Mutations in a nanobody modelled against a UPF0033 domain protein

A lone cysteine, at the point where a loop enters a helix, marks the binding site on the target, a UPF0033 domain-containing protein from candidate division MSBL1. The binder was a nanobody (VHH). All structures and binding outcomes described here were computed rather than measured.

Target sequence: MSEKASEDKKSIDATGYVCPYPAMLALDALKKLPAGGVLEVTVDNPPSVENIPHKVESKGYKVEKVDEIGEKLWKITIRKQAE

Starting nanobody: QVQLQESGGGLVQAGGSLRLSCAASGSLAAYDIAGWYRQAPGKQRELVAVIFRGEGNYADSVKGRFTISRDNAKNTVYLQMDSLRPEDTAVYYCNAANEDDMDEEYWGQGTQVTVSS

In silico complex, binder last:
């Protein structure tokens, strides 16, 4: 039962939004994502870089990485665990 | 805990307006997040608008046309929907939650909005 990395990948753009909208979008998308899938969330709101990982990990999702991909632009990669 | 009740839905011509209301049975002010979702037939539910600490945030599909507001005196959240289009046809649900526990959320039963061309 090794992990199946990344075949179901979704990306959402939460730039231009402030708390709590980016985290709400991320959680809603994760609820709809197939088990084992990956969600990428793009944000330009610095507090979201801390808030999203905190919220999603509290619900049992796994943040795999947070990349700064430009000035005030981050991509948060979140795994929905397989069963 | 709170019970939410939506109203204001109905049939409207494209280009028209409706105002949805969401009345709470308990203190809505105990919840720092209020929002509206919608679900069209055969589609997944989508987040439409949220108000948090007086600031509204909107899905791209409704920006500039919809306005969420909260009236503290009436314990009610509103969604003003202007310039309605047929693709806005859906059941609209009101939602309330707190930022520190967004999984503990409360929902209304929904109100139908139908926009005819």

Residues are numbered sequentially along each chain, not by an antibody scheme. The target site comprised the loop from Tyr17 to Cys19, a largely nonpolar helical patch (Pro20, Tyr21, Ala23, Met24, Leu25, Leu27), and polar helical residues (Asp28, Lys31, Lys32, Asn51, Lys55, Lys59). The nanobody met it with all three CDR loops and part of its framework. Each variant was built on, and compared with, the best design so far, called the working design.

1. Asn57→Arg/Asp101→Leu changed a CDR2 residue that lay against target Tyr17 and Tyr21 and a CDR3 residue with no steady target contact. Following these mutations, the complex showed impaired predicted binding, and they were discarded. The nanobody could not be placed with confidence, so contacts offered no explanation, and neither mutation could be singled out.

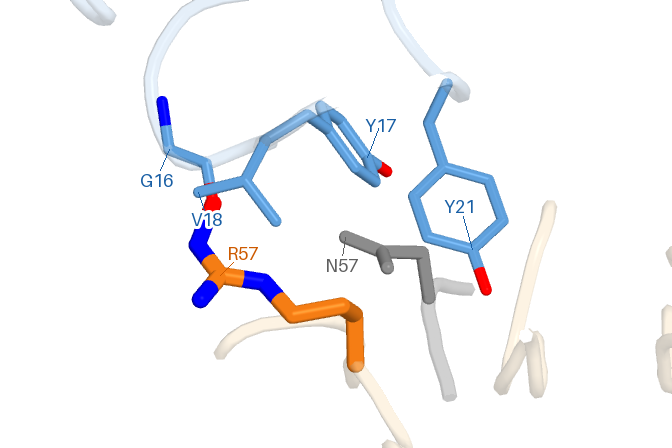
Asn57→Arg near target Tyr17, Val18 and Tyr21, with the old side chain gray, the new one orange and target residues blue. Here and below, any dashes link polar atoms that lie close in one sampled model; the text goes by what most predictions agree on, which may be fewer bonds.

2. Tyr58→Phe/Glu99→Trp altered two residues that made backbone hydrogen bonds, Tyr58 in CDR2 to target Tyr17 and Glu99 in CDR3 to target Lys55. The predicted binding call was a large gain, and this variant became the working design. Both bonds survived, although framework Lys63 lost its hydrogen bond to target Tyr17. Trp99 now packed against target Cys19, Pro20, Ala23, Asn51 and Lys55. Its broad indole ring probably buried nonpolar surface that glutamate had left uncovered, though the two mutations were not separated here.

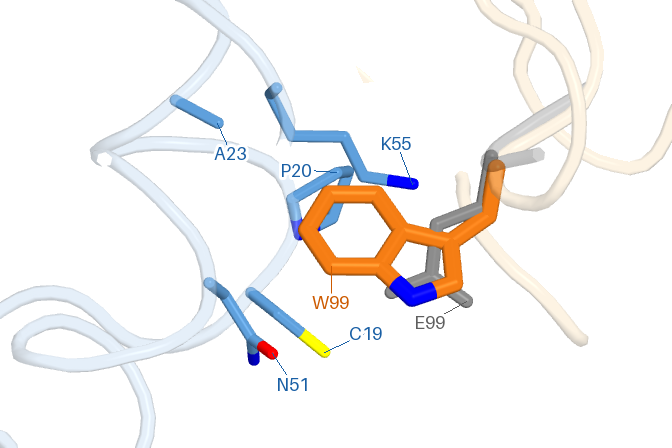
Glu99→Trp with target Cys19, Pro20, Ala23, Asn51 and Lys55.

3. Ala59→Tyr/Asp103→Gln replaced a CDR2 alanine with a backbone hydrogen bond to target Tyr21 and a CDR3 aspartate salt-bridged to target Lys59. With this pair, the nanobody was predicted to rank far below the working design, which was retained. Tyr59 only grazed target Tyr21, and Gln103 traded the salt bridge for a hydrogen bond to the backbone of target Ser58. Extra bulk at 59, lost charge at 103, or both could have been responsible.

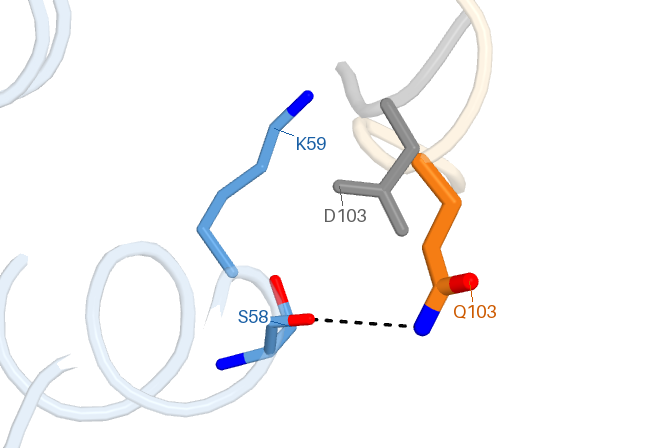
Asp103→Gln beside target Ser58 and Lys59.

4. Trp99→Tyr put a smaller aromatic ring in the CDR3 position that touched target Cys19, Pro20, Ala23, Asn51 and Lys55. The modelled nanobody bearing it underperformed the working design by a wide margin, so tryptophan stayed. Tyr99 kept the backbone bond to target Lys55 but packed only against Cys19 and Pro20. This single mutation suggested that the reach of the larger ring mattered, and that Trp99 had contributed much of the gain in variant 2.

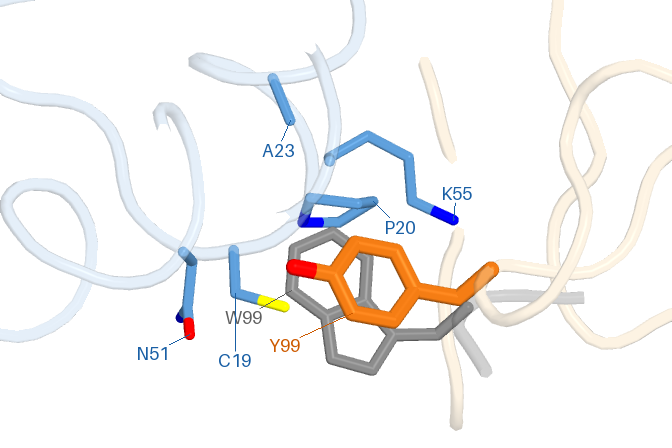
Trp99→Tyr with target Cys19, Pro20, Ala23, Asn51 and Lys55.

5. Ile33→Arg changed the CDR1 residue resting on target Pro20 and Met24. Following this mutation, predicted binding was severely impaired, and isoleucine was kept. No reliable binding arrangement emerged. A long, charged side chain would be costly to bury against proline and methionine, which plausibly explained the loss.

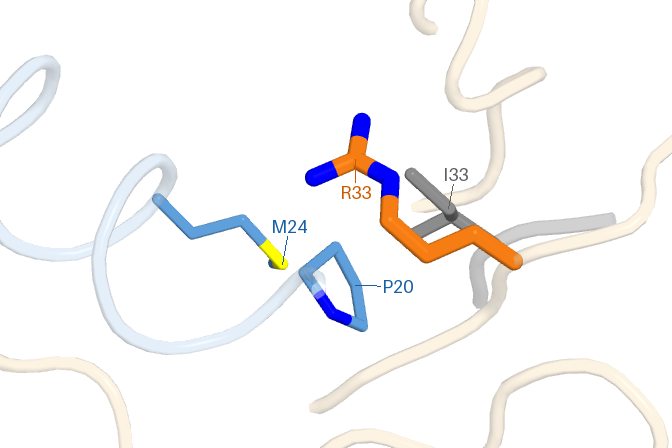
Ile33→Arg next to target Pro20 and Met24.

6. Phe52→His/Trp99→Tyr changed two rings, in CDR2 and CDR3, that shared target Cys19 and Pro20. The computed binding call was a large loss, leaving the working design unchanged. Both new residues touched target Pro20 but neither reached Cys19, and Tyr99 also missed Ala23 and Asn51. In the framework, Lys63 regained its hydrogen bond to target Tyr17, while Tyr37 lost contact with target Asp28. Smaller, more polar rings probably covered the patch less well, but Tyr99 alone had already produced a large loss.

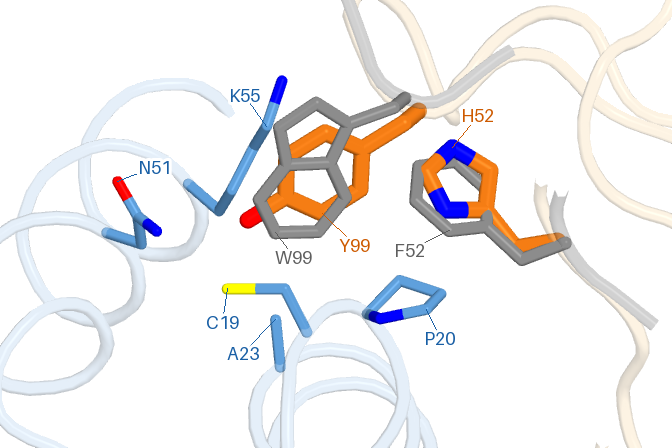
Phe52→His/Trp99→Tyr around target Cys19, Pro20, Ala23, Asn51 and Lys55.

7. Val50→Ile/Phe58→Leu involved two CDR2 residues, the first lying on target Tyr21 and Met24 and the second bonded through the backbone to target Tyr17. With these mutations, the nanobody was predicted to rank alongside the working design, and they were not adopted. Leu58 kept the backbone bond, which needs no particular side chain. Ile50 added contact with target Pro20 and binder Met102 reached target Met24, but binder Leu47 and Asp103 lost packing against target Met24 and Lys59, respectively. These shifts may have cancelled out.

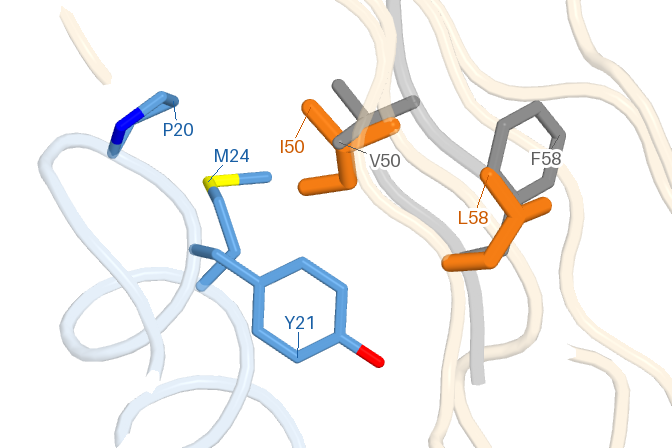
Val50→Ile/Phe58→Leu near target Pro20, Tyr21 and Met24.

8. Asn57→Ser/Ala97→Leu replaced a CDR2 residue that by then touched only target Tyr21 and a CDR3 residue without a steady contact. The nanobody bearing both outperformed the working design in the predictions and took its place. Ser57 packed against target Tyr17 as well as Tyr21, while Leu97 just brushed target Met24. Either a closer fit to the tyrosines or added nonpolar bulk near the methionine might have helped, but these modest changes did not show which.

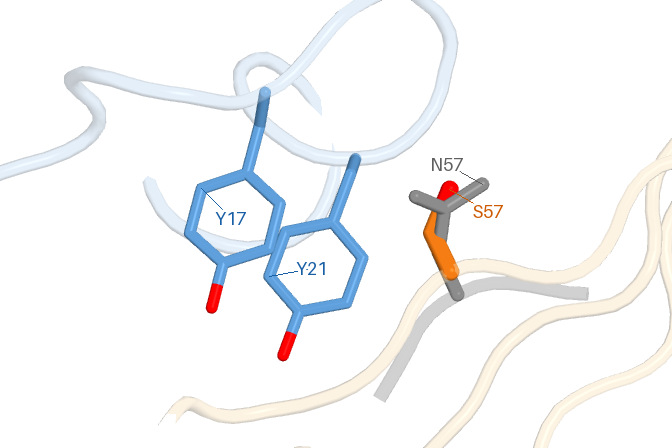
Asn57→Ser beside target Tyr17 and Tyr21.

9. Trp99→Tyr was tested in the new working design, where tryptophan still spanned the target from Cys19 and Pro20 to Ala23, Asn51 and Lys55. Following the mutation, the complex showed weaker predicted binding, and it was set aside. Tyr99 formed a hydrogen bond to target Asn51, but packed only against Pro20 and lost the backbone bond to Lys55. The new polar contact apparently did not repay what was given up.

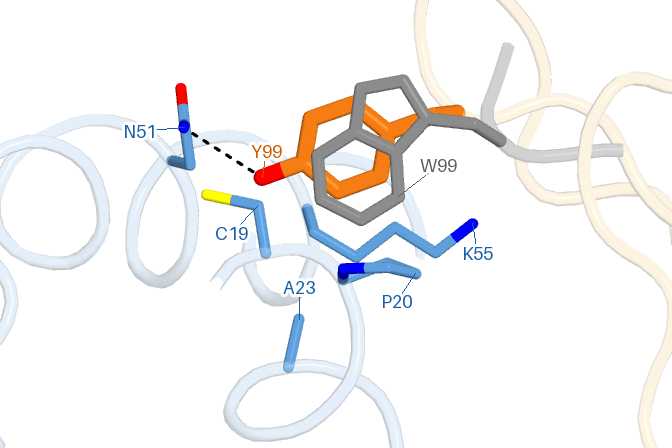
Trp99→Tyr among target Cys19, Pro20, Ala23, Asn51 and Lys55.

10. Trp99→Thr/Asp100→Tyr removed that same indole and placed a ring on the next CDR3 residue, which had scarcely touched target Lys55. The predicted binding call was a large loss, and neither mutation was kept. The model gave no dependable placement of the nanobody. Threonine was probably too small to cover the patch, and a neighbouring ring did not appear to compensate, though Tyr100 may also have done harm itself.

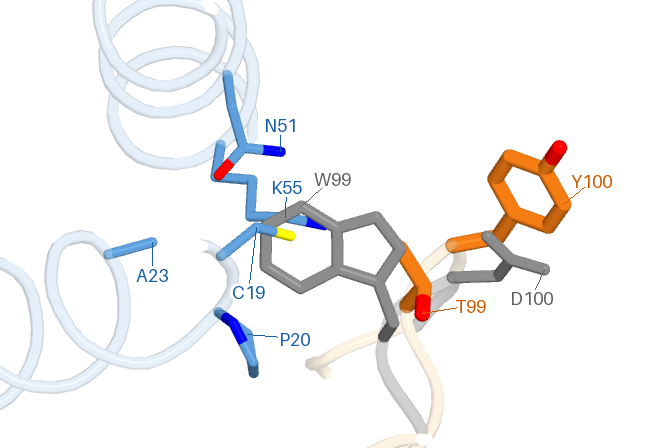
Trp99→Thr/Asp100→Tyr near target Cys19, Pro20, Ala23, Asn51 and Lys55.

11. Phe52→His/Trp99→Tyr again replaced the two rings over target Cys19 and Pro20, this time alongside Ser57 and Leu97. With this pair, the nanobody was expected to rank below the working design, which stood. His52 lost target Cys19. Tyr99 kept all of tryptophan's contacts except target Ala23 and added a hydrogen bond to Asn51. Even this well-seated tyrosine may have buried too little surface, and the share due to histidine remained unclear.

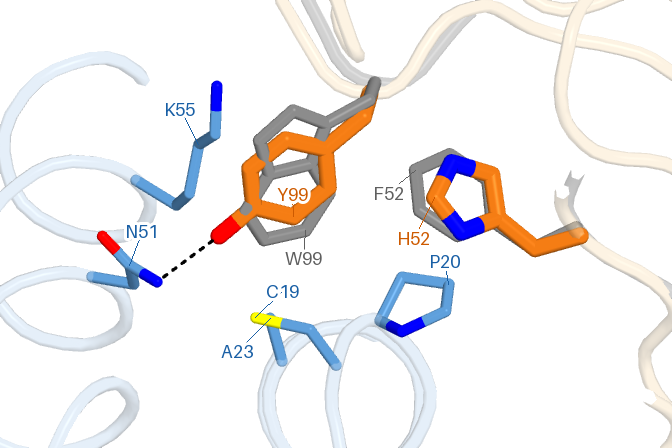
Phe52→His/Trp99→Tyr with target Cys19, Pro20, Ala23, Asn51 and Lys55.

12. Ser57→Gln lengthened the CDR2 side chain lying against target Tyr17 and Tyr21. The modelled nanobody bearing it outperformed the working design and was carried forward. Gln57 kept both tyrosine contacts, added packing against target Val18, and hydrogen-bonded to the backbone of target Val18 and Cys19. Glutamine probably had the length to bring its neutral amide to loop backbone groups with which neither serine nor asparagine had bonded.

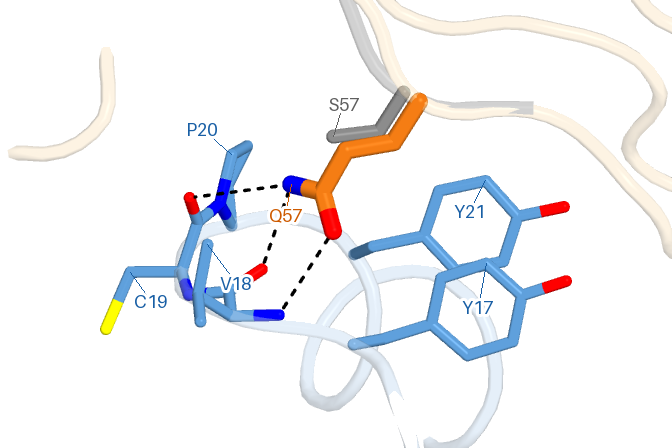
Ser57→Gln along target Tyr17, Val18, Cys19, Pro20 and Tyr21.

13. Ile33→Phe/Phe52→Asp changed the CDR1 residue on target Pro20 and Met24 and the CDR2 ring on target Cys19 and Pro20. Following these mutations, modelled binding was greatly impaired, and both were rejected. Phe33 touched only target Pro20, and Asp52 made no lasting contact. A short carboxylate was probably a poor match for this nonpolar surface, and the rigid ring at 33 may have fitted less well than isoleucine. The two effects could not be separated.

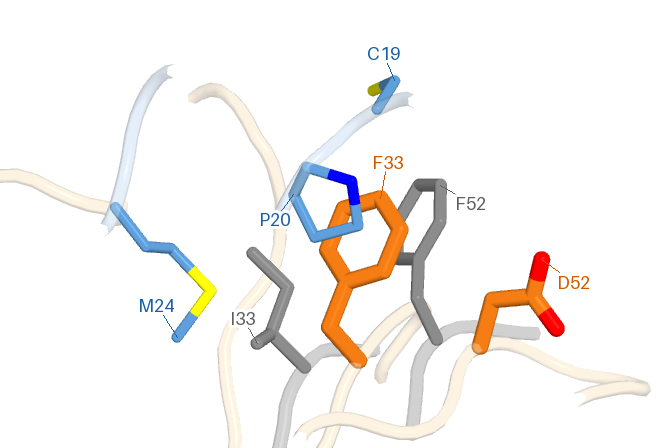
Ile33→Phe/Phe52→Asp around target Cys19, Pro20 and Met24.

14. Trp99→Tyr was introduced alone with Gln57 in place, where tryptophan still touched target Cys19, Pro20, Ala23, Asn51 and Lys55. The computed binding call was a loss, so Trp99 remained. Tyr99 held the backbone bond to target Lys55 but no longer reached Ala23 or Asn51, again suggesting incomplete coverage by the smaller ring.

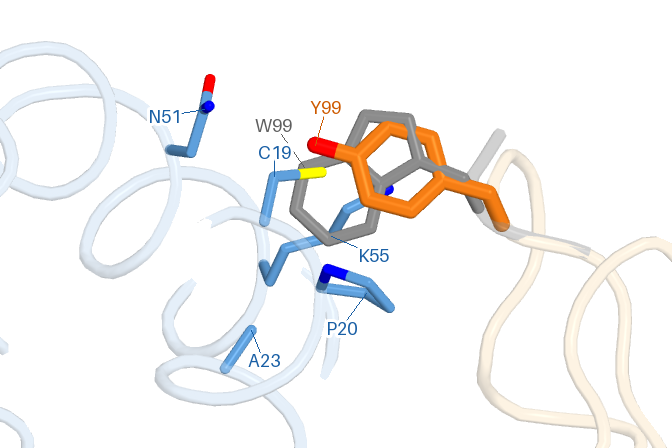
Trp99→Tyr beside target Cys19, Pro20, Ala23, Asn51 and Lys55.

15. Phe58→Tyr/Trp99→Tyr restored the original CDR2 residue at the backbone bond to target Tyr17 and replaced the indole over target Cys19, Pro20 and Ala23. With these mutations, the nanobody was predicted to rank below the working design, and they were dropped. Tyr58 kept its bond, and Tyr99 hydrogen-bonded to target Asn51 but missed Cys19 and Ala23. Binder Phe52 and Gln57 also lost their contacts with target Cys19. The decline resembled that with Tyr99 alone, suggesting little influence from the hydroxyl at 58.

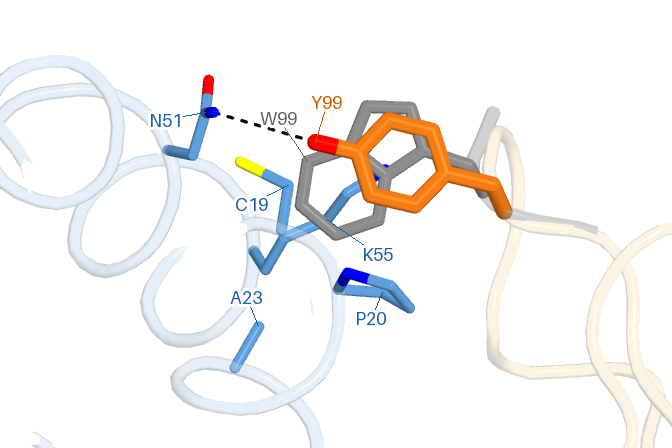
Trp99→Tyr near target Cys19, Pro20, Ala23, Asn51 and Lys55.

16. Gln57→Asn/Trp99→Tyr shortened the amide side chain bonded to the backbone of target Val18 and Cys19, and replaced the indole that reached from Cys19 to Lys55. The nanobody bearing both greatly underperformed the working design in the predictions and was not kept. Asn57 retained only its packing against target Tyr17 and Tyr21. Tyr99 hydrogen-bonded to target Asn51 but packed only against Cys19 and Pro20. The loss exceeded that with Tyr99 alone, consistent with a separate contribution from glutamine's longer reach.

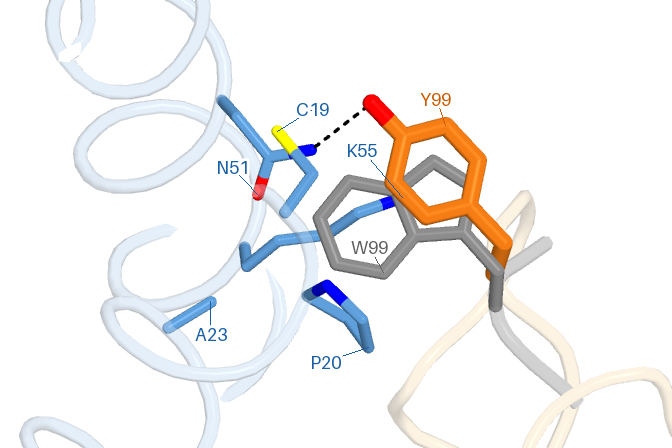
Trp99→Tyr with target Cys19, Pro20, Ala23, Asn51 and Lys55.

The best design overall was variant 12, which carried Asn57→Gln/Tyr58→Phe/Ala97→Leu/Glu99→Trp relative to the start. It was predicted to bind far better than the starting nanobody, and its interface was modelled with confidence.

Final nanobody: QVQLQESGGGLVQAGGSLRLSCAASGSLAAYDIAGWYRQAPGKQRELVAVIFRGEGQFADSVKGRFTISRDNAKNTVYLQMDSLRPEDTAVYYCNALNWDDMDEEYWGQGTQVTVSS

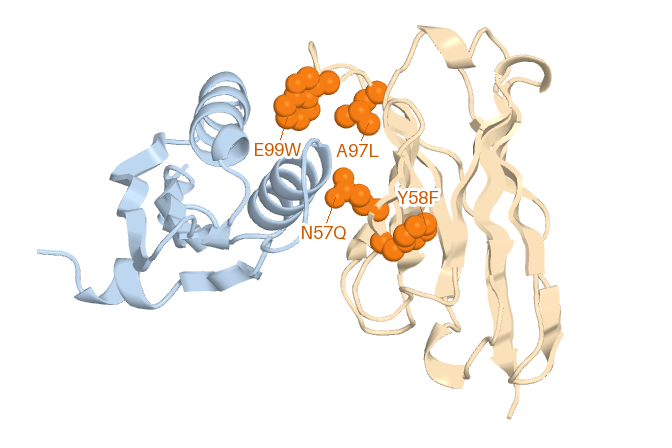
The whole final complex, with the target pale blue, the nanobody pale orange and side chains that differ from the start as orange spheres.

The predictions for this target favored broad nonpolar coverage of its Cys19–Met24 patch, bordered by polar contacts. The clearest preference was for tryptophan at binder position 99. Tyrosine there never reached target Ala23 and lowered predicted binding in every setting, even when it gained a hydrogen bond. At binder position 57, the models favored glutamine, which was long enough to bond to the target loop's backbone.

Binder Ile33, Leu47, Val50 and Phe52 formed the rest of the nonpolar core, while position 58 acted through the backbone and appeared tolerant. At the edge, the final model retained salt bridges from binder Arg45, Asp103 and Glu105 to target Asp28, Lys59 and Lys31, respectively. The predictions argued most directly against arginine at binder position 33 and a smaller side chain at 99. On the weaker evidence of paired mutations, they also favored avoiding polar or charged residues at 52, bulk at 33 or 59, and loss of the negative charge at 103.